Substitutions in a minibinder against a Romboutsia IrrE N-terminal-like protein

The target is an IrrE N-terminal-like domain-containing protein from Romboutsia, and the sequence used may represent a single domain of it. The binding site consists mostly of loops, with a smaller contribution from strands.

Target sequence: MKINYIRETLRRVTYCYDSSDPEELINAMGIKLNYLPNYTDINKLKGCYGMIKGEKVILIHPDLDDIGRREVCAHELGHAVLHPTTNALFLATYTYFRLGTLETEADTGASELLLSDEICYKYIGKEYNEIAYLEKVPVRYVELKMNNFKKRTSKVMKC

The binder is a 65-residue miniprotein that meets this site with two helices.

Starting binder sequence: SNPELLRRIVNRKEAISDAKQEIFETRNAPDSELTPAEKKRRVAAAFKRIRELQAEIQELVKQFN

Predicted starting complex, target first:
Amino acid sequence: MKINYIRETLRRVTYCYDSSDPEELINAMGIKLNYLPNYTDINKLKGCYGMIKGEKVILIHPDLDDIGRREVCAHELGHAVLHPTTNALFLATYTYFRLGTLETEADTGASELLLSDEICYKYIGKEYNEIAYLEKVPVRYVELKMNNFKKRTSKVMKC
Amino acid sequence: SNPELLRRIVNRKEAISDAKQEIFETRNAPDSELTPAEKKRRVAAAFKRIRELQAEIQELVKQFN
């Protein structure tokens, strides 16, 4: 349902600020980007997004390497753009399934930001793990991007 | 203080990560170790704990000055 909204939202952001780099977008949008405290266990928490004193804040782990930093910034920017209020990020009033839904939406946004539509045509038929290696993103972002691409092209091919 | 509030938030985020890992491990445990009824109970308890931790985080975020 929401994939077209996610795509249009991230495209508008990249077009508005003339960038697809997550950290550049975070800065251009006036979102505070700070470090999690050094005592944070990187295996348990690599980043988070929240609203503090009415300001959007992204915290990232200081020990992330460049690829990890890019991934985590893209994911947390996904929350900042798609789930801007604490209520949208925090409350699943019914089931824990909704917590997974918000994370999937953030990952979908990150995949749309980090992977252009052109890579979908460039890599038709290629294994997802190889695409992930070549594009330097987690394989789950390739899965999200390519599966959504297949849904769009199956409609086009039917005309 | 704001540093102490952040520490309490981080601790709760880490506890949520632990609870998600527990759910994953419970769902993948062999039936010889955990019956389906025991799995369902443990998963439900872990989700309840996640919900409580997130409510606590929301209250902590409100306290920033």
């Amino acid at each position: 349902m929401k994939i077209n909204y996610i795509r249009e939202t991230l495209r508008r952001v990249t077009y508005c600020y003339d960038s697809s780099d997550p950290e550049e977008l975070i800065n251009a949008m006036g979102i505070k980007l700070n470090y999690l405290p050094n005592y944070t266990d990187i295996n348990k928490l690599k980043g988070c997004y929240g609203m503090i004193k009415g300001e959007k804040v992204i915290l990232i782990h200081p020990d992330l390497d460049d690829i990890g930093r890019r991934e985590v910034c893209a994911h947390e920017l996904g929350h900042a753009v798609l789930h801007p209020t604490t209520n949208a990020l925090f409350l699943a009033t019914y089931t824990y399934f909704r917590l997974g839904t918000l994370e999937t939406e953030a990952d979908t946004g990150a995949s749309e930001l980090l992977l252009s539509d052109e890579i979908c045509y460039k890599y038709i038929g290629k294994e997802y793990n190889e695409i992930a290696y070549l594009e330097k993103v987690p394989v789950r972002y390739v899965e999200l991007k390519m599966n959504n691409f297949k849904k769009r092209t199956s409609k086009v091919m039917k005309c | 203080s704001n540093p102490e509030l952040l520490r309490r938030i981080v601790n709760r985020k880490e506890a949520i990560s632990d609870a998600k890992q527990e759910i994953f491990e419970t769902r993948n445990a062999p039936d010889s170790e955990l019956t389906p009824a025991e799995k369902k109970r443990r998963v439900a308890a872990a989700f309840k704990r996640i919900r409580e931790l997130q409510a606590e985080i929301q209250e902590l975020v409100k306290q920033f000055n």

In the starting complex, binder helix 1 lies along the target loop bearing P37, Y39, T40, D41, K44 and L45. Helix 2 reaches target F90 and Y96 and, together with the binder's C-terminal loop, rests against target I52. All structures and binding effects described here are computed rather than measured, and the predictions may be mistaken. Each design makes one substitution in the best design so far.

1. Binder L6->W is computed to be unfavorable for binding relative to the starting design. L6, early in helix 1, rests against target P37, whereas the tryptophan variant cannot be placed on the target with confidence. The indole may be too bulky for a space that accommodates leucine, although there are no reliable new contacts to confirm this. The starting design is retained.

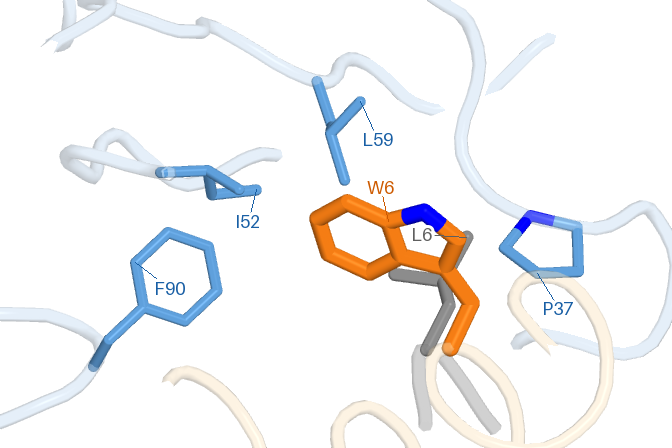
Binder L6->W with target P37, I52, L59 and F90, showing the old side chain in gray, the new one in orange and target residues in blue. Only one of the repeated predictions is pictured each time, with dashes for its possible hydrogen bonds; the description keeps to bonds found in a majority of the models.

2. The E14->M variant is predicted to form a tighter complex than the starting design. In helix 1, binder E14 hydrogen-bonds to the backbone of target D41 and lies against K44. Methionine gives up that bond but fits against target T40, D41 and K44. In this setting, broader packing by a flexible, uncharged chain plausibly outweighs the lost polar interaction. The substitution is carried forward.

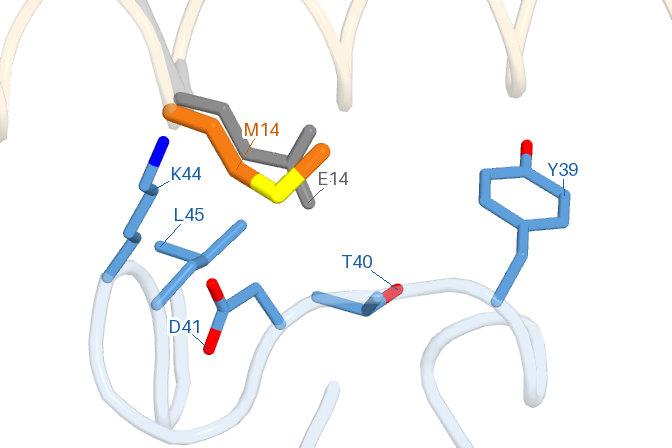
Binder E14->M with target Y39, T40, D41, K44 and L45.

3. Taken alone, R7->V is expected to leave binding about as tight as in the best design so far. Both residues at this helix 1 position contact target Y39 and hydrogen-bond to it through the binder backbone, which suggests that arginine's charge is dispensable. Binder N11 gains a hydrogen bond to target Y39, and binder M14 also comes to touch it, without an evident net benefit. R7 is kept.

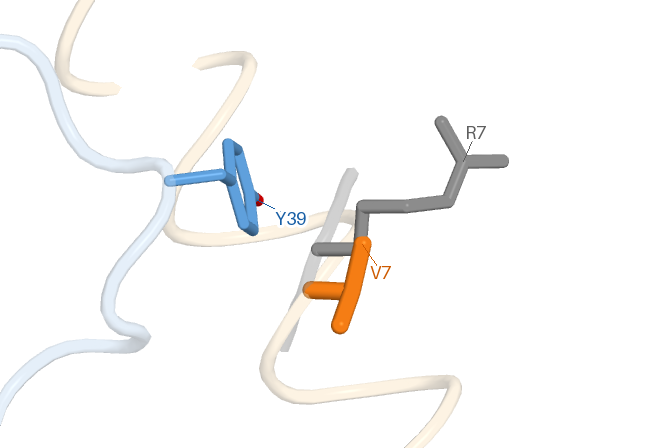
Binder R7->V beside target Y39.

4. The modeled complex suggests that M14->I greatly loosens binding compared with the best design so far. Methionine meets target T40, D41 and K44, while isoleucine meets K44 and L45. Elsewhere on helix 1, binder R7 loses its backbone hydrogen bond to target Y39, and binder V10 and S17 lose their packing against target Y39 and K44, respectively. Isoleucine is shorter and branches next to the backbone, so it may seat the helix poorly despite being hydrophobic. M14 stays.

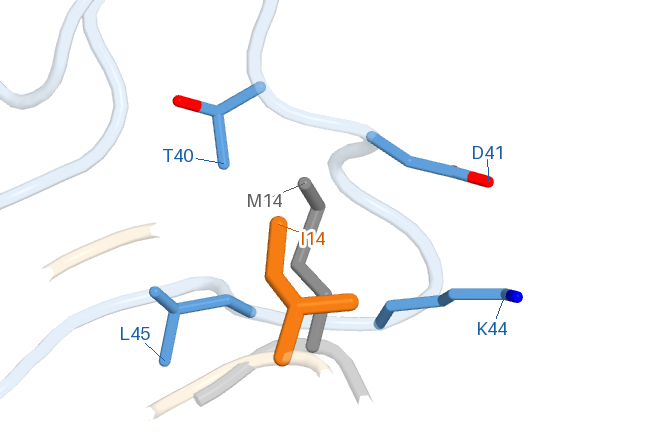
Binder M14->I with target T40, D41, K44 and L45.

5. Computed against the best design so far, V10->M is negative for binding. Binder V10, in helix 1, sits against target P37, Y39 and T40. Methionine keeps P37 and Y39 but exchanges T40 for L36, and the binder moves on the target. The longer side chain probably cannot occupy the compact valine's place without displacing the helix. V10 is retained.

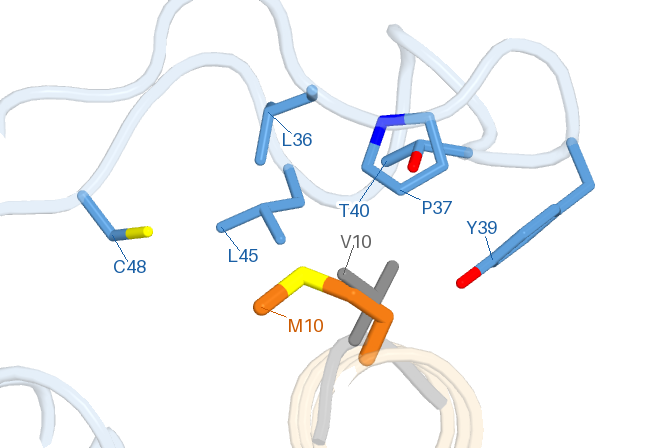
Binder V10->M among target L36, P37, Y39, T40, L45 and C48.

6. The complex with the D18->E variant is predicted to be less tight than that of the best design so far. Either acid at this helix 1 position lies against target K44 and forms a salt bridge with it, and in the variant binder M14 also reaches target L45. These contacts do not explain the decline, though ordering a longer, more flexible side chain could carry a cost. D18 is kept.

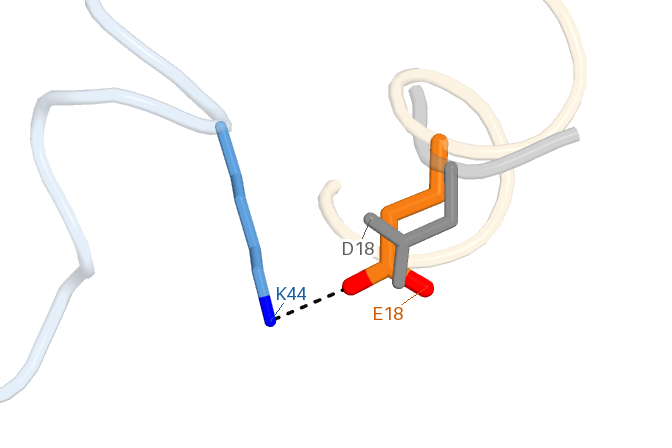
Binder D18->E beside target K44.

7. On its own, P3->E is expected to weaken binding relative to the best design so far. Neither residue, near the start of helix 1, touches the target consistently. Even so, the backbone hydrogen bond from binder R7 to target Y39 disappears, as do the contacts of binder V10 with target Y39 and binder K20 with target L99. Proline's restricted backbone may help set the geometry of the helix, influencing the interface indirectly. P3 remains.

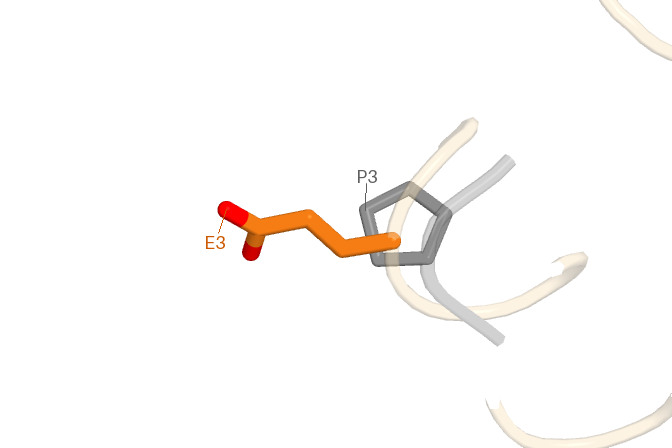
Binder P3->E, with no target residue near enough to be drawn.

8. The model suggests that N65->Q leaves binding essentially unchanged from the best design so far. This last residue of the binder's C-terminal loop hydrogen-bonds to target K53 through its backbone in both cases. Lengthening the amide side chain would presumably matter little to such a bond. The substitution is not adopted.

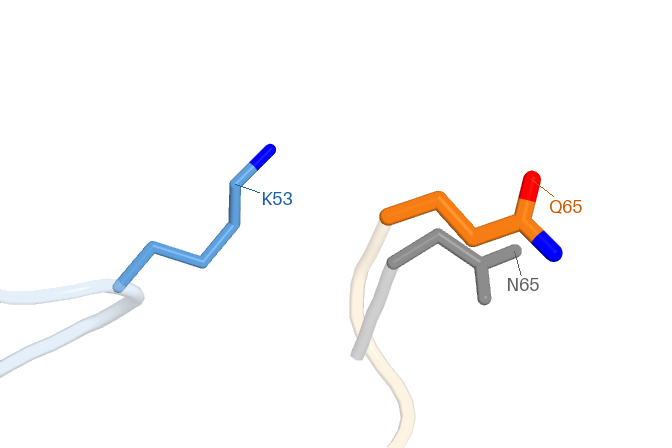
Binder N65->Q beside target K53.

9. L6->K is computed to be strongly negative for binding against the best design so far. The helix 1 leucine that contacts target P37 is removed, and no dependable binding arrangement emerges for the variant. Lysine may pay a penalty for bringing charge to a nonpolar surface. Together with the tryptophan result, this suggests that the position needs both moderate size and hydrophobicity. L6 is retained.

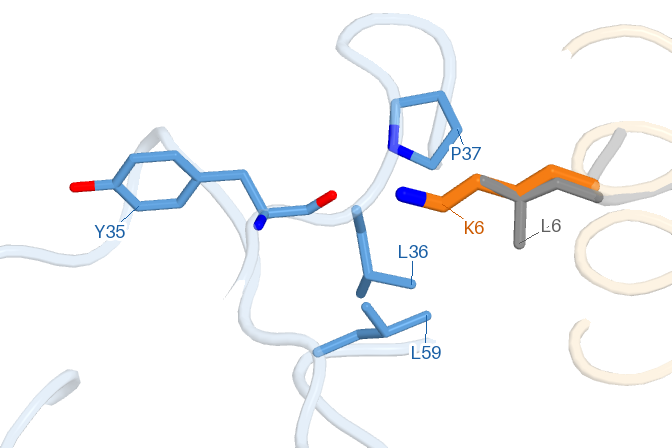
Binder L6->K, with the variant superimposed on the earlier design's pose, near target Y35, L36, P37 and L59.

10. The Q21->R variant is predicted to bind the target more tightly than the best design so far. Binder Q21, in helix 1, has no persistent target contact, and arginine only grazes target N43. On helix 2, binder Q58 gains a contact with target L89. Arginine's reach or a small adjustment of the interface may contribute, but so marginal a direct contact leaves the cause uncertain. R21 is carried forward with M14.

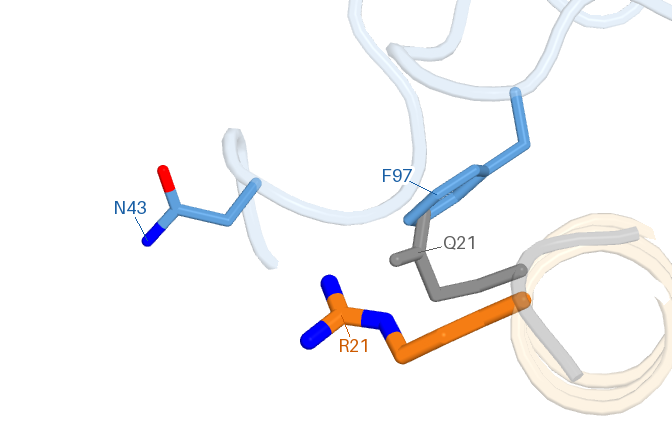
Binder Q21->R with target N43 and F97.

11. Taken alone, the Q58->Y variant is expected to bind less tightly than the best design so far. Glutamine at this helix 2 position lies against target L89, whereas tyrosine loses that contact and merely brushes target F90. A new hydrogen bond from binder N65 to the backbone of target K53 does not compensate. The rigid ring may follow this loop less readily than a flexible amide side chain does. Q58 is kept.

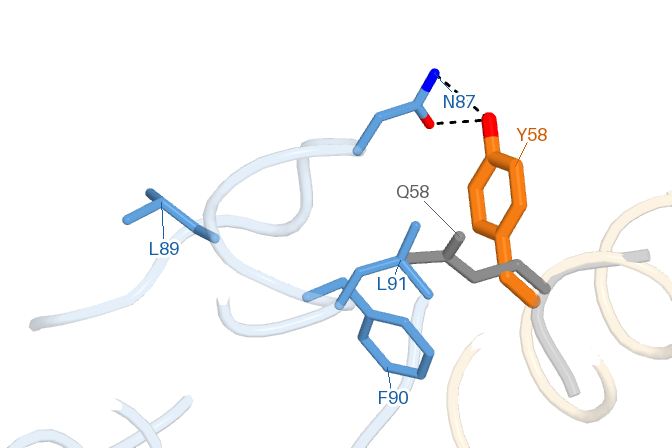
Binder Q58->Y with target N87, L89, F90 and L91.

12. The modeled complex indicates that K13->L tightens binding relative to the best design so far. Binder K13, in helix 1, contacts target L45 and F90. Leucine preserves these contacts and adds target C48 and T93, while binder Q54 comes to rest on target L91. The surroundings are largely nonpolar, so leucine probably fills them better and avoids the cost of partly burying a charge. L13 joins M14 and R21 in the best design so far.

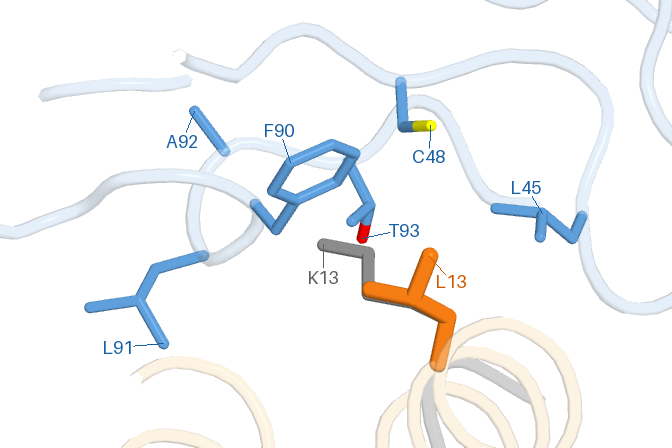
Binder K13->L among target L45, C48, F90, L91, A92 and T93.

13. Computed against the best design so far, F24->V is neutral for binding. The helix 1 phenylalanine contacts target F97, and valine contacts both F97 and L99, but binder Q54 parts from target L91. The gain and loss may offset each other, and an aromatic ring appears unnecessary on this hydrophobic patch. F24 stays.

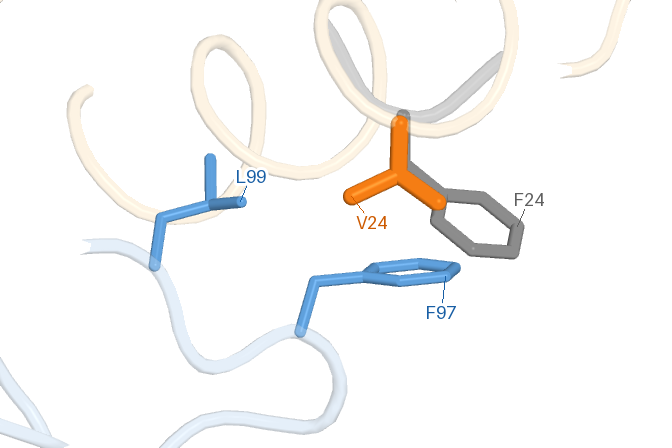
Binder F24->V with target F97 and L99.

14. The Q54->F variant is predicted to form a weaker complex than the best design so far. Binder Q54, in helix 2, lies against target L91, while phenylalanine meets target L89 instead. That exchange does not by itself explain the loss, but it suggests that nearby leucines are insufficient reason to install an aromatic ring. Q54 is retained.

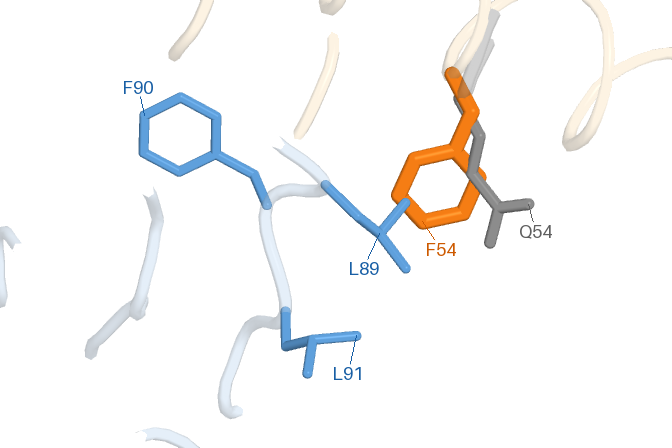
Binder Q54->F with target L89, F90 and L91.

15. By prediction, the reversion M14->E may well bind about as tightly as the best design so far. Methionine now contacts target T40, D41, K44 and L45. Glutamate keeps the K44 contact and restores the hydrogen bond to the D41 backbone, and binder R7 regains its backbone hydrogen bond to target Y39. With binder L13 and R21 present, these bonds seem to balance the lost packing, so methionine's earlier advantage appears to depend on the rest of helix 1. M14 is kept.

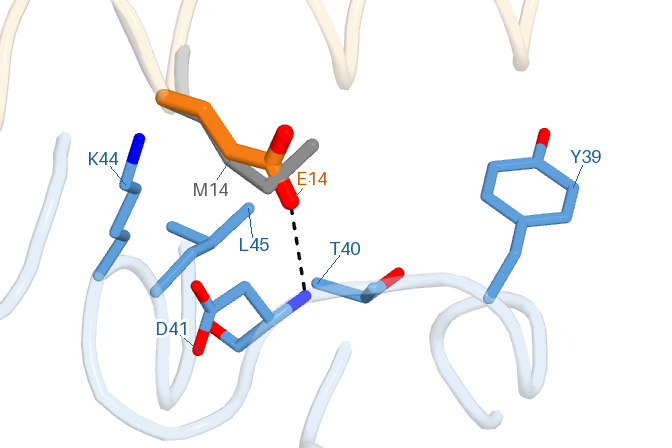
Binder M14->E with target Y39, T40, D41, K44 and L45.

16. The model suggests that K62->Q makes no appreciable difference to binding compared with the best design so far. Neither lysine nor glutamine at this helix 2 position maintains contact with the target, which is consistent with the charge mattering little here. K62 remains.

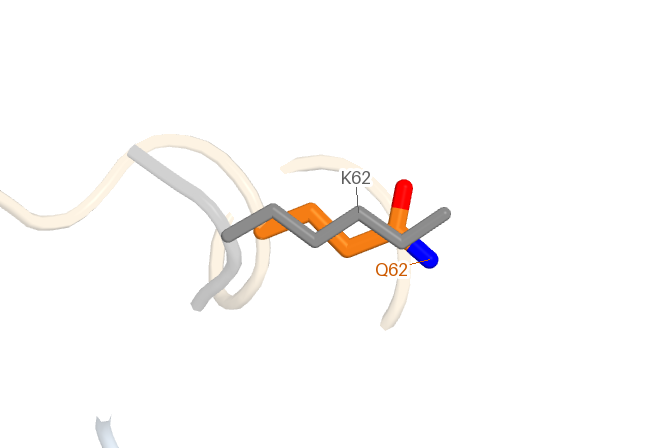
Binder K62->Q, with no target residue close enough to appear.

The best design overall is design 12, which carries K13->L, E14->M and Q21->R. It is predicted to bind far better than the starting design, and its interface is modeled with confidence.

Final binder sequence: SNPELLRRIVNRLMAISDAKREIFETRNAPDSELTPAEKKRRVAAAFKRIRELQAEIQELVKQFN

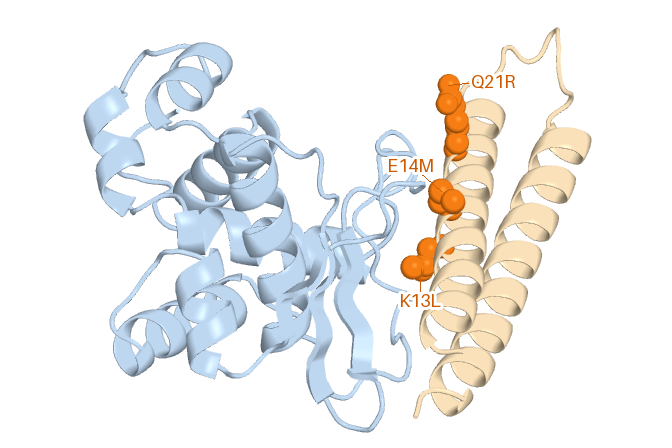
The whole final complex, with the target in pale blue, the binder in pale orange and the side chains that differ from the start as orange spheres.

The predictions favor a binder whose first helix presents closely fitted nonpolar side chains to the target's loops. Binder position 6 suits leucine against target P37, and position 10 suits a compact valine against target P37, Y39 and T40. Binder position 13 prefers leucine to lysine among target L45, C48, F90 and T93. At binder position 14, the preference is for a long side chain unbranched near the backbone: methionine serves, and glutamate does about as well once L13 and R21 are present.

Farther along the helix, target K44 receives a hydrogen bond to its backbone from binder S17 and a salt bridge from binder D18, where aspartate is favored over glutamate. Arginine is favored over glutamine at binder position 21 and lies against target F97 in the final model. Binder K20, I23 and F24 also cover the patch formed by target F97 and L99, with valine tolerated at position 24. On helix 2, the predictions favor glutamine at positions 54 and 58, which meet target L91 and the backbone of N87, respectively. Binder I57, V61 and F64 complete the hydrophobic contact with target F90 and I52, although no substitution tests them.

The changes most strongly disfavored are lysine at binder position 6 and isoleucine at 14. The predictions also count against the larger side chains tried at positions 6 and 10, the aromatic rings tried at 54 and 58, and glutamate in place of P3, even though that proline has no steady contact with the target. Added hydrophobicity is favored only where the shape of the side chain appears to match the surface beneath it.